# A nanobody at the helix and strand surface of a DUF3055 protein

The target is a member of the DUF3055 protein family, and the sequence used here may represent a single domain of it.

Target sequence: MMNTHAQEMIRESENKEIHLKMIEFNVRGNDVVATFLYEDLFEAEDVHLAPRPKDPMFLHVDDLEEITEALDEKGIAYHIRNDEFI

The binder is a nanobody (VHH) of 121 residues, with three recognition loops called CDR1, CDR2 and CDR3.

Starting sequence: DVQLVESGGGLVQPGGSLRLSCAASGFRFELFVTGWFRQAPGKEREFIGSIFQFGRKTFYAVSEKGRFTISRDNSKNTLYLQMNSLRPEDTAVYYCAASNEPYHPSDYRYWGQGTLVTVSS

The site on the target comprises an acidic helix running through V61 to D72, a strand from Y78 to N82, and a tail ending at I86, along with V27, G29 and N30. Numbering is sequential along each chain and follows no antibody scheme. All mutations are in the binder, and each variant is built on the running best and compared with it. The structures and outcomes are predictions from a structural model, unverified by experiment.

## CDR1, CDR3 and the target's tail

The first variant makes one change in CDR1, R28P. The starting design cannot be placed reliably on the target, so the arginine has no assignable partners. The predicted outcome for binding is a decline. Placement remains uncertain with proline, leaving no contacts to explain the result, and the starting design stays the running best.

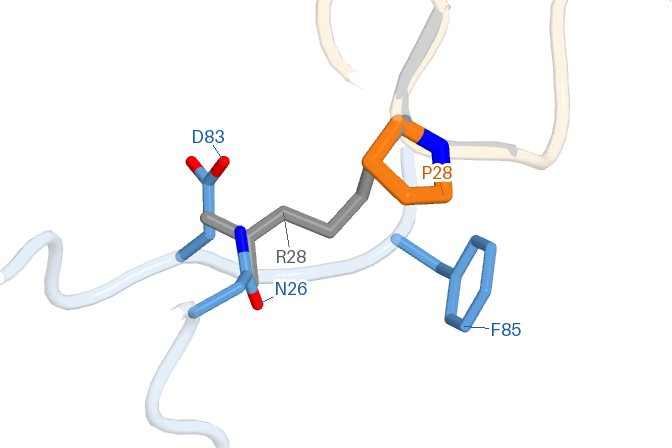
R28P near target N26, D83 and F85, with the old binder laid onto the new pose, the old side chain gray, the new one orange and target residues blue. In every panel, a dashed line is a polar contact in that particular model; the text counts only contacts that most of the models share.

F32W enlarges an aromatic residue of CDR1 whose partners are likewise undefined. The binder bearing it is predicted to hold the target better than the running best, and takes its place. The tryptophan rests against target N82, and its broader ring plausibly gives the loop a firmer seat at the end of the strand.

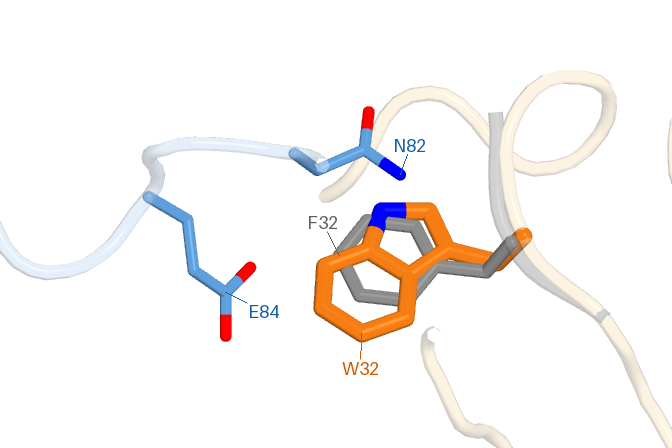
F32W beside target N82 and E84.

R109G and Y110G remove two large side chains from CDR3. The arginine has no lasting partner, while the tyrosine grazes target E84 and F85. Per the model, the pair probably enhances recognition greatly, and both mutations are carried forward.

The glycines themselves only brush target I86, but binder F27 and W32 now pack against it. Binder R28 also gains a salt bridge to target E84, while binder R56 loses a hydrogen bond to the backbone of target E65. Removing bulk seems to let the tail settle against CDR1, although this variant cannot divide the credit between the glycines.

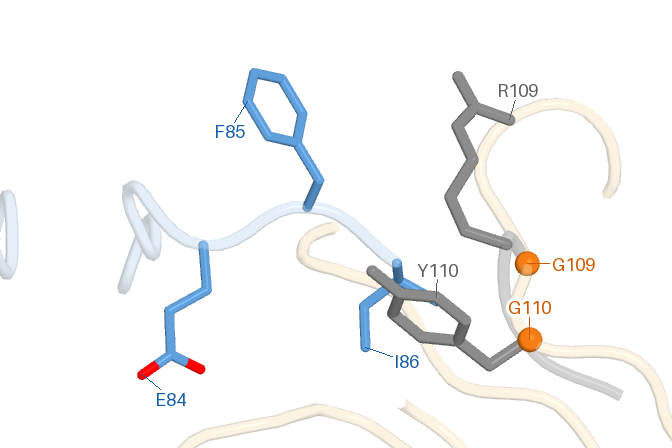
R109G and Y110G with target E84, F85 and I86.

Consider L31I together with G110R. The leucine lies against target V61 and hydrogen-bonds through its backbone to target N82, while the glycine skims the tail. The combination severely hurts predicted binding. Isoleucine keeps both partners, but the new arginine leans on target F85 and binder F27 parts from target I86. Binder R28 also shifts from target G29 and E84 to V61 and D62. Crowding of the tail is a likely cause, with the branched isoleucine possibly contributing.

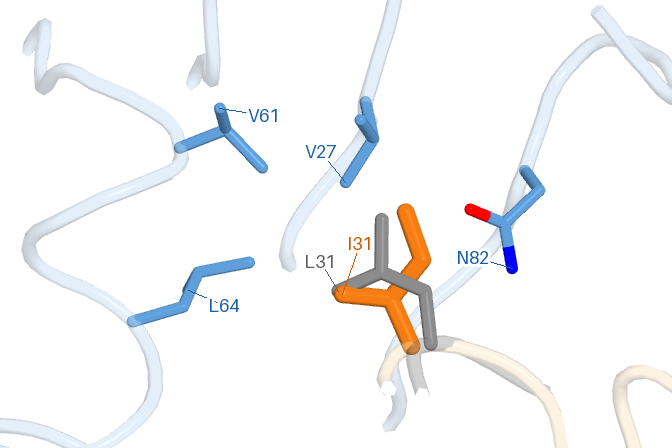
L31I among target V27, V61, L64 and N82.

## The helix around target V61 and D62

Three changes are made to the binder, one in each loop: E30R, F52S and S99G. None of the original residues touches the target consistently. The computed outcome for binding is an improvement, and all three pass into the running best.

The new arginine forms a salt bridge with target D62, the serine finds no partner, and the glycine lightly meets target I86. Binder R28 gains a hydrogen bond to target N30, though binder R56 and K57 give up some contact with target T68 and D72. Reversing a charge beside an acidic helix is the most evident explanation, but the other mutations may share in the gain.

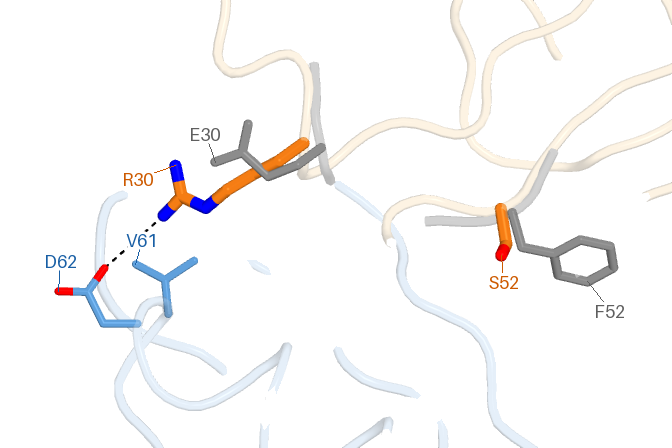
E30R and F52S, shown with target V61 and D62.

R30D puts an acid in place of the arginine paired with target D62. This binder is expected to stick less well than the running best. Aspartate makes no stable contact, and binder V2, in the framework, loses its packing on target I86. As a lone mutation, it supports the inference that binder position 30 benefits from a charge complementary to the helix.

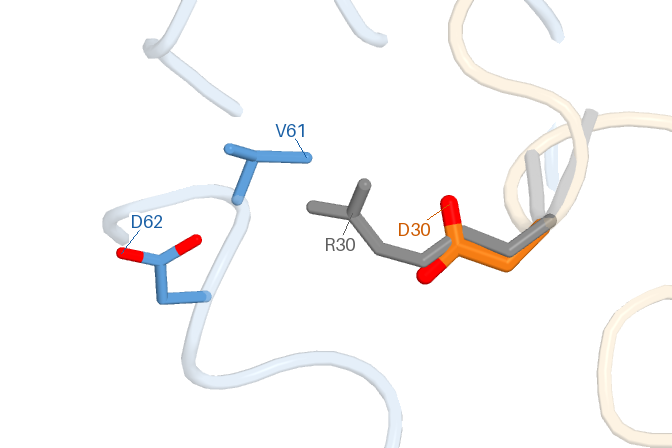
R30D near target V61 and D62.

The next variant combines L31G with K57V. The leucine covers target V61, and the lysine, in CDR2, forms a salt bridge with target D72. According to the model, recognition is probably much impaired. Glycine retains the backbone hydrogen bond to target N82 but has no side chain to pack, and valine finds no steady partner. Binder F27, R28 and N100 also lose contacts. Removing both a hydrophobic contact and a charge pair could loosen the interface widely, though their shares are unknown.

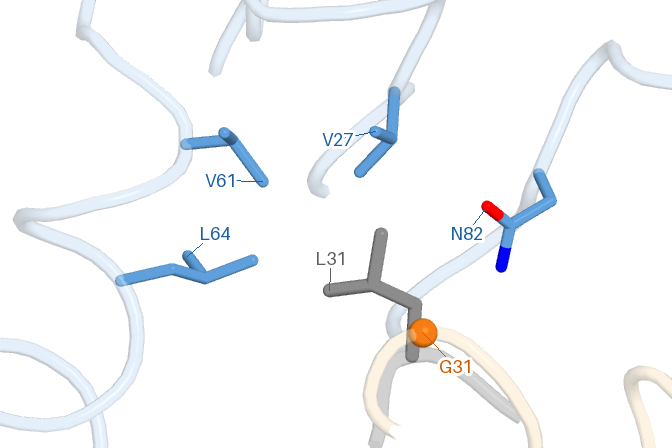
L31G among target V27, V61, L64 and N82.

## The strand and the adjoining helix face

Now take W32F, R56S and E101W. The tryptophan spans target N82, E84 and I86; the arginine engages target T68, E69 and D72; and the glutamate pairs with target R81. Together the mutations hurt modelled binding.

Phenylalanine meets target F85 in place of I86, as do binder V2 and F27. Serine offers a hydrogen bond to target D72, and the new tryptophan lies on target H79. These neutral contacts apparently fail to make up for the lost salt bridges and the rearranged tail.

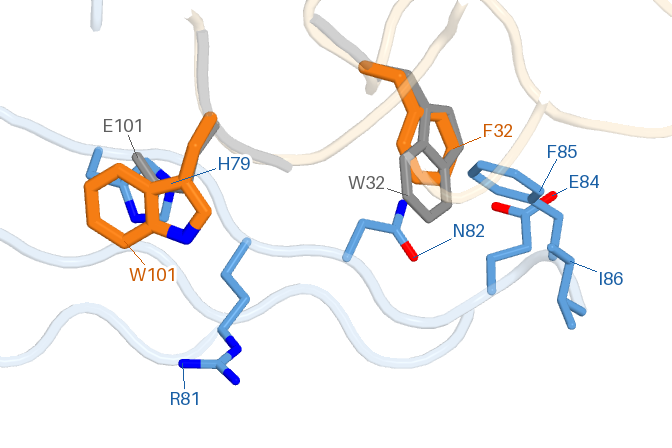
W32F and E101W with target H79, R81, N82 and E84 through I86.

Another variant introduces L31T, Q53Y and G109Q. Beforehand, the leucine touches target V61, the glutamine packs against target I80 and hydrogen-bonds to its backbone, and the glycine just reaches target I86. The predicted outcome for binding is a steep decline.

Threonine adds a hydrogen bond to target N82 but leaves V61. Tyrosine keeps the backbone bond and spreads over target Y78, H79 and I80, while the new glutamine meets target F85. Binder V2, F27 and W32 all lose target I86, which suggests that wider contact along the strand does not repay lost hydrophobic packing elsewhere.

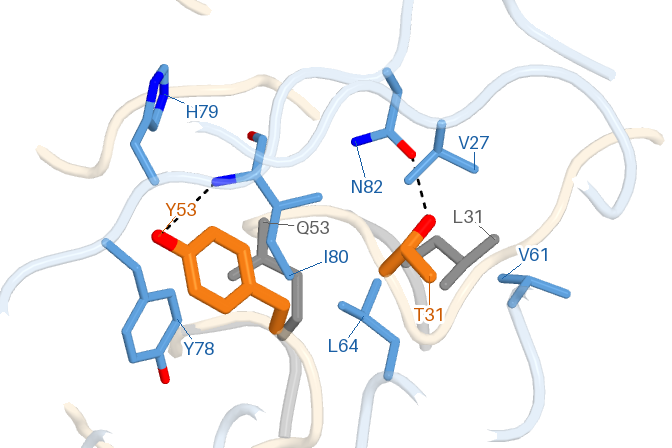
L31T and Q53Y with target V61, L64, Y78, H79, I80 and N82.

R28K, R30F and F54W arrive together. Binder R28 hydrogen-bonds to target N30 and the backbone of target G29, binder R30 pairs with target D62, and binder F54 rests on target L64 and E65. The resulting binder is predicted to attach less well than the running best.

Lysine keeps only the bond to target N30, and the new phenylalanine exchanges the salt bridge for packing on target V61. Tryptophan extends to target T68 and I80, while binder Q53 loses its hydrogen bond to the strand. The added nonpolar contact seems worth less than the polar interactions given up.

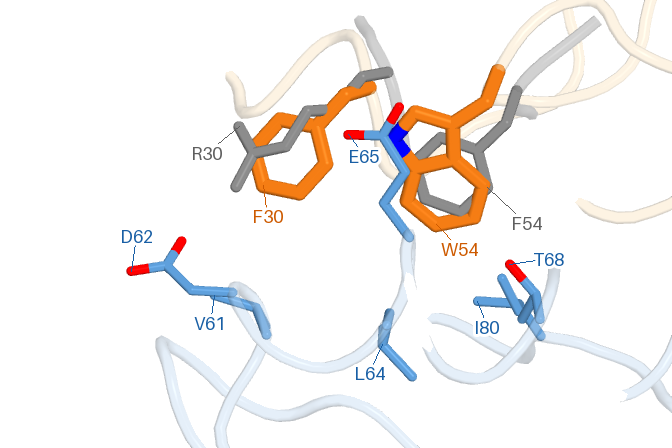
R30F and F54W with target V61, D62, L64, E65, T68 and I80.

## CDR2 along the helix

R56K exchanges one positive side chain for another. The arginine hydrogen-bonds to target T68, lies against target E69 and forms a salt bridge with target D72. Per the model, the exchange probably impairs recognition. Lysine merely packs against target D72, and a new contact between binder F54 and target I80 does not compensate. Charge alone appears insufficient here: arginine's flat guanidinium group can bond in several directions across a helix face, a reach that lysine lacks.

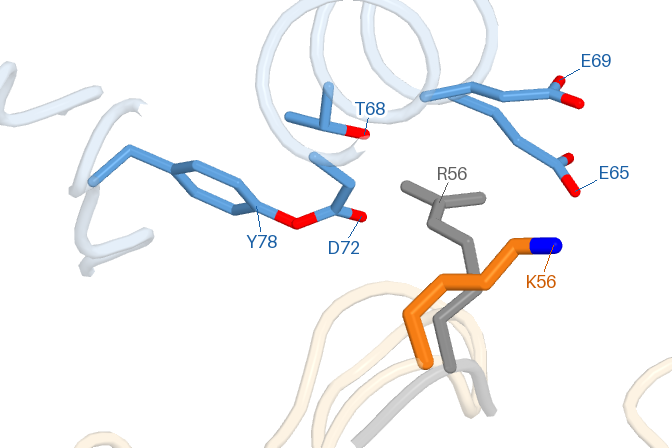
R56K with target E65, T68, E69, D72 and Y78.

Consider next R56Y, K57W and N100S. Both basic residues pair with target D72, while the asparagine, in CDR3, lies against target R81 and hydrogen-bonds to the side chain and backbone of target N82. The set greatly hurts predicted binding.

Both aromatic rings touch target D72, and tryptophan hydrogen-bonds to it, but neither can balance its charge. Serine only grazes target H79. Binder Q53 loses its bond to the strand, and binder R28 moves from target N30 to D83 and E84. Weakened polar anchoring on both helix and strand probably accounts for the size of the loss.

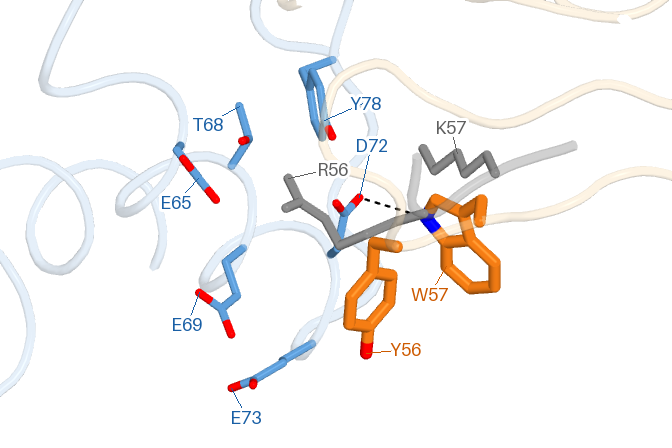
R56Y and K57W with target T68, E69, D72 and E73.

F54W is now paired with G110L, replacing the phenylalanine on target L64 and E65 and the glycine beside target I86. The binder bearing both is expected to hold less well than the running best. Tryptophan again reaches target T68 and I80, and again binder Q53 loses its hydrogen bond, suggesting that the larger ring disturbs its neighbor. Leucine makes no persistent contact, and binder F27 separates from target I86. Either disturbance could be responsible.

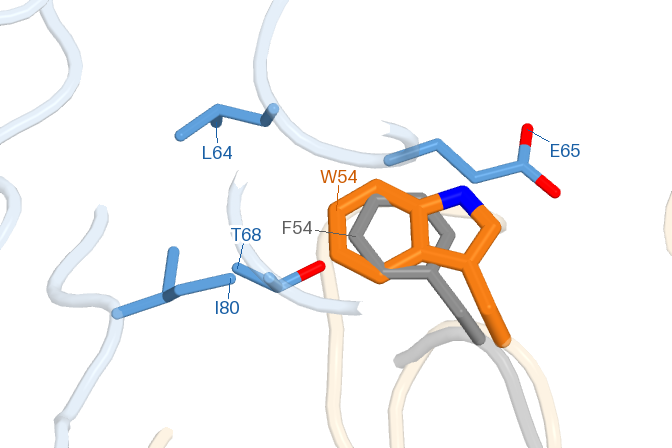
F54W against target L64, E65, T68 and I80.

## Between the helix and the tail

Two changes are made in CDR1: F29I and R30S. The phenylalanine has no regular target partner, whereas the arginine pairs with target D62. The modelled outcome for binding is a decline. Neither new residue engages the target steadily. Binder R28 takes over the salt bridge but releases target G29, and binder F27 and W32 slip from target I86 to F85. The loop may be rearranging in response to the missing charge, or to altered internal packing at binder position 29.

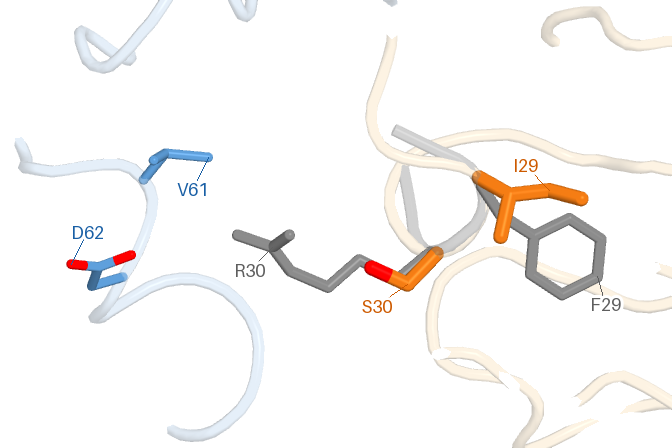
F29I and R30S, shown with target V61 and D62.

W32F, N100Y and G110W alter the tryptophan on target N82, E84 and I86, the asparagine on target R81 and N82, and the glycine by the tail. The model indicates that they probably impair recognition. All three new rings contact target F85, and tyrosine preserves a bond to the backbone of target N82, though not to its side chain. Binder positions 2, 27 and 32 all lose target I86. Once more, packing on the neighboring F85 looks like a poor substitute.

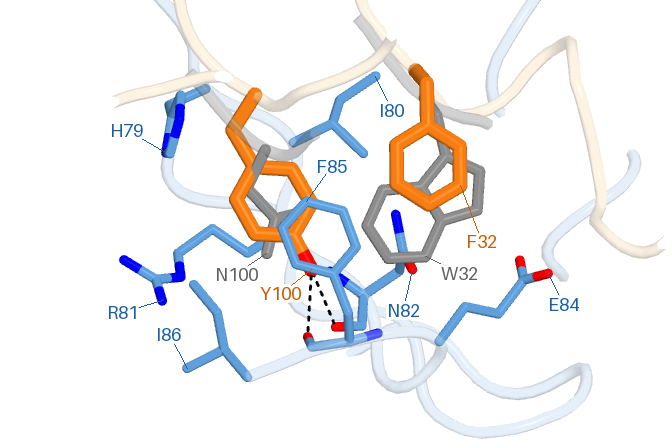
W32F and N100Y with target R81, N82, E84, F85 and I86.

Take G110Y alone, which restores the starting tyrosine where glycine scarcely touches target I86. It hurts predicted binding. Tyrosine packs against that isoleucine itself, while binder V2 and F27 lose their hold on it and binder Q53 loses its bond to target I80. This isolates a benefit of glycine at position 110, most likely the room it leaves: arginine, leucine, tryptophan and tyrosine there all accompany the loss of binder F27's contact with target I86.

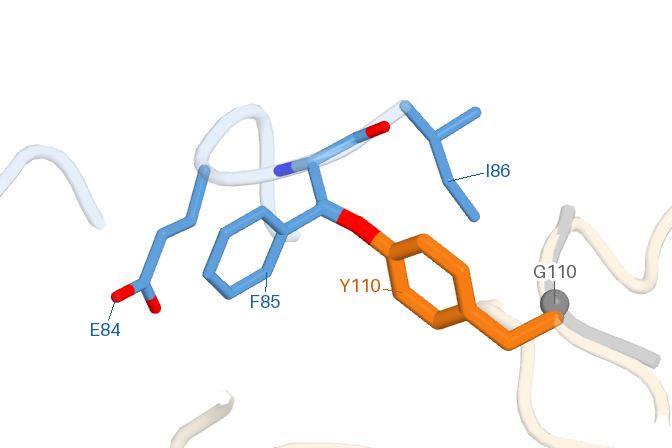
G110Y beside target E84, F85 and I86.

## Charged residues of the helix and strand

A further variant carries F54L, R56H and E101Y. The phenylalanine sits on target L64 and E65, the arginine spans target T68, E69 and D72, and the glutamate pairs with target R81. The computed outcome for binding is a large decline.

Leucine touches target T68 instead, histidine packs against and hydrogen-bonds to target D72, and tyrosine rests on target H79. Salt bridges disappear at the mutated positions and also at unchanged binder R30 and K57, which suggests that the fit along the whole helix is disturbed.

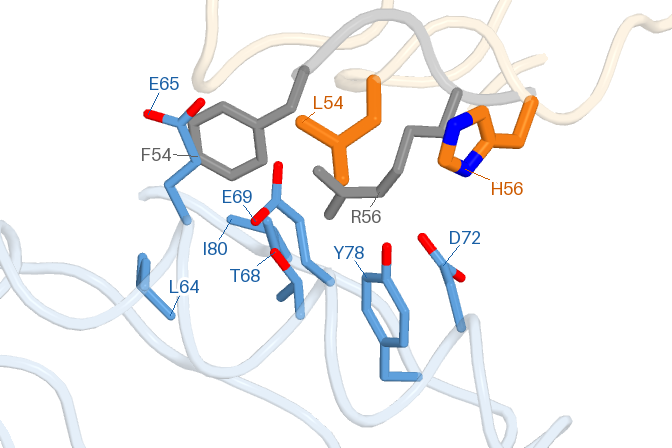
F54L and R56H with target L64, E65, T68, E69, D72 and I80.

## The interface as a whole

The best design of the series carries E30R, F32W, F52S, S99G, R109G and Y110G. It is predicted to bind far better than the starting design, and its interface is modelled with confidence.

Final sequence: DVQLVESGGGLVQPGGSLRLSCAASGFRFRLWVTGWFRQAPGKEREFIGSISQFGRKTFYAVSEKGRFTISRDNSKNTLYLQMNSLRPEDTAVYYCAAGNEPYHPSDYGGWGQGTLVTVSS

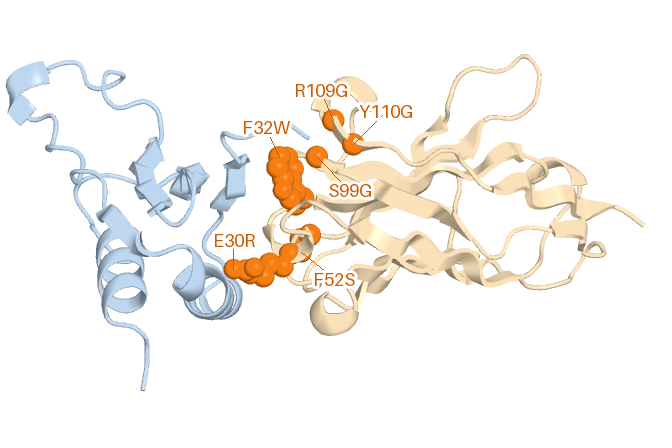
The final complex, with the target pale blue, the binder pale orange and side chains that differ from the start as orange spheres.

The predictions favor a binder that answers the acidic helix with positive charge: R30 facing target D62, and R56 and K57 facing target D72, with arginine preferred to lysine at position 56. Between these charge pairs, binder L31 covers target V61 and binder F54 covers target L64 and E65. The strand is met by polar side chains, with binder Q53 bonding to the backbone of target I80, binder N100 to target N82, and binder E101 pairing with target R81. Of these positions, only 30 and 56 are varied alone, so the other preferences are less certain.

At the tail, the predictions favor a hydrophobic cradle for target I86, formed by binder V2, F27 and W32 and apparently kept open by glycine at position 110 and perhaps 109. They disfavor bulk at those glycines, an acid at binder position 30, a smaller or polar residue at 31, and aromatic replacements that gain surface at the expense of salt bridges or hydrogen bonds.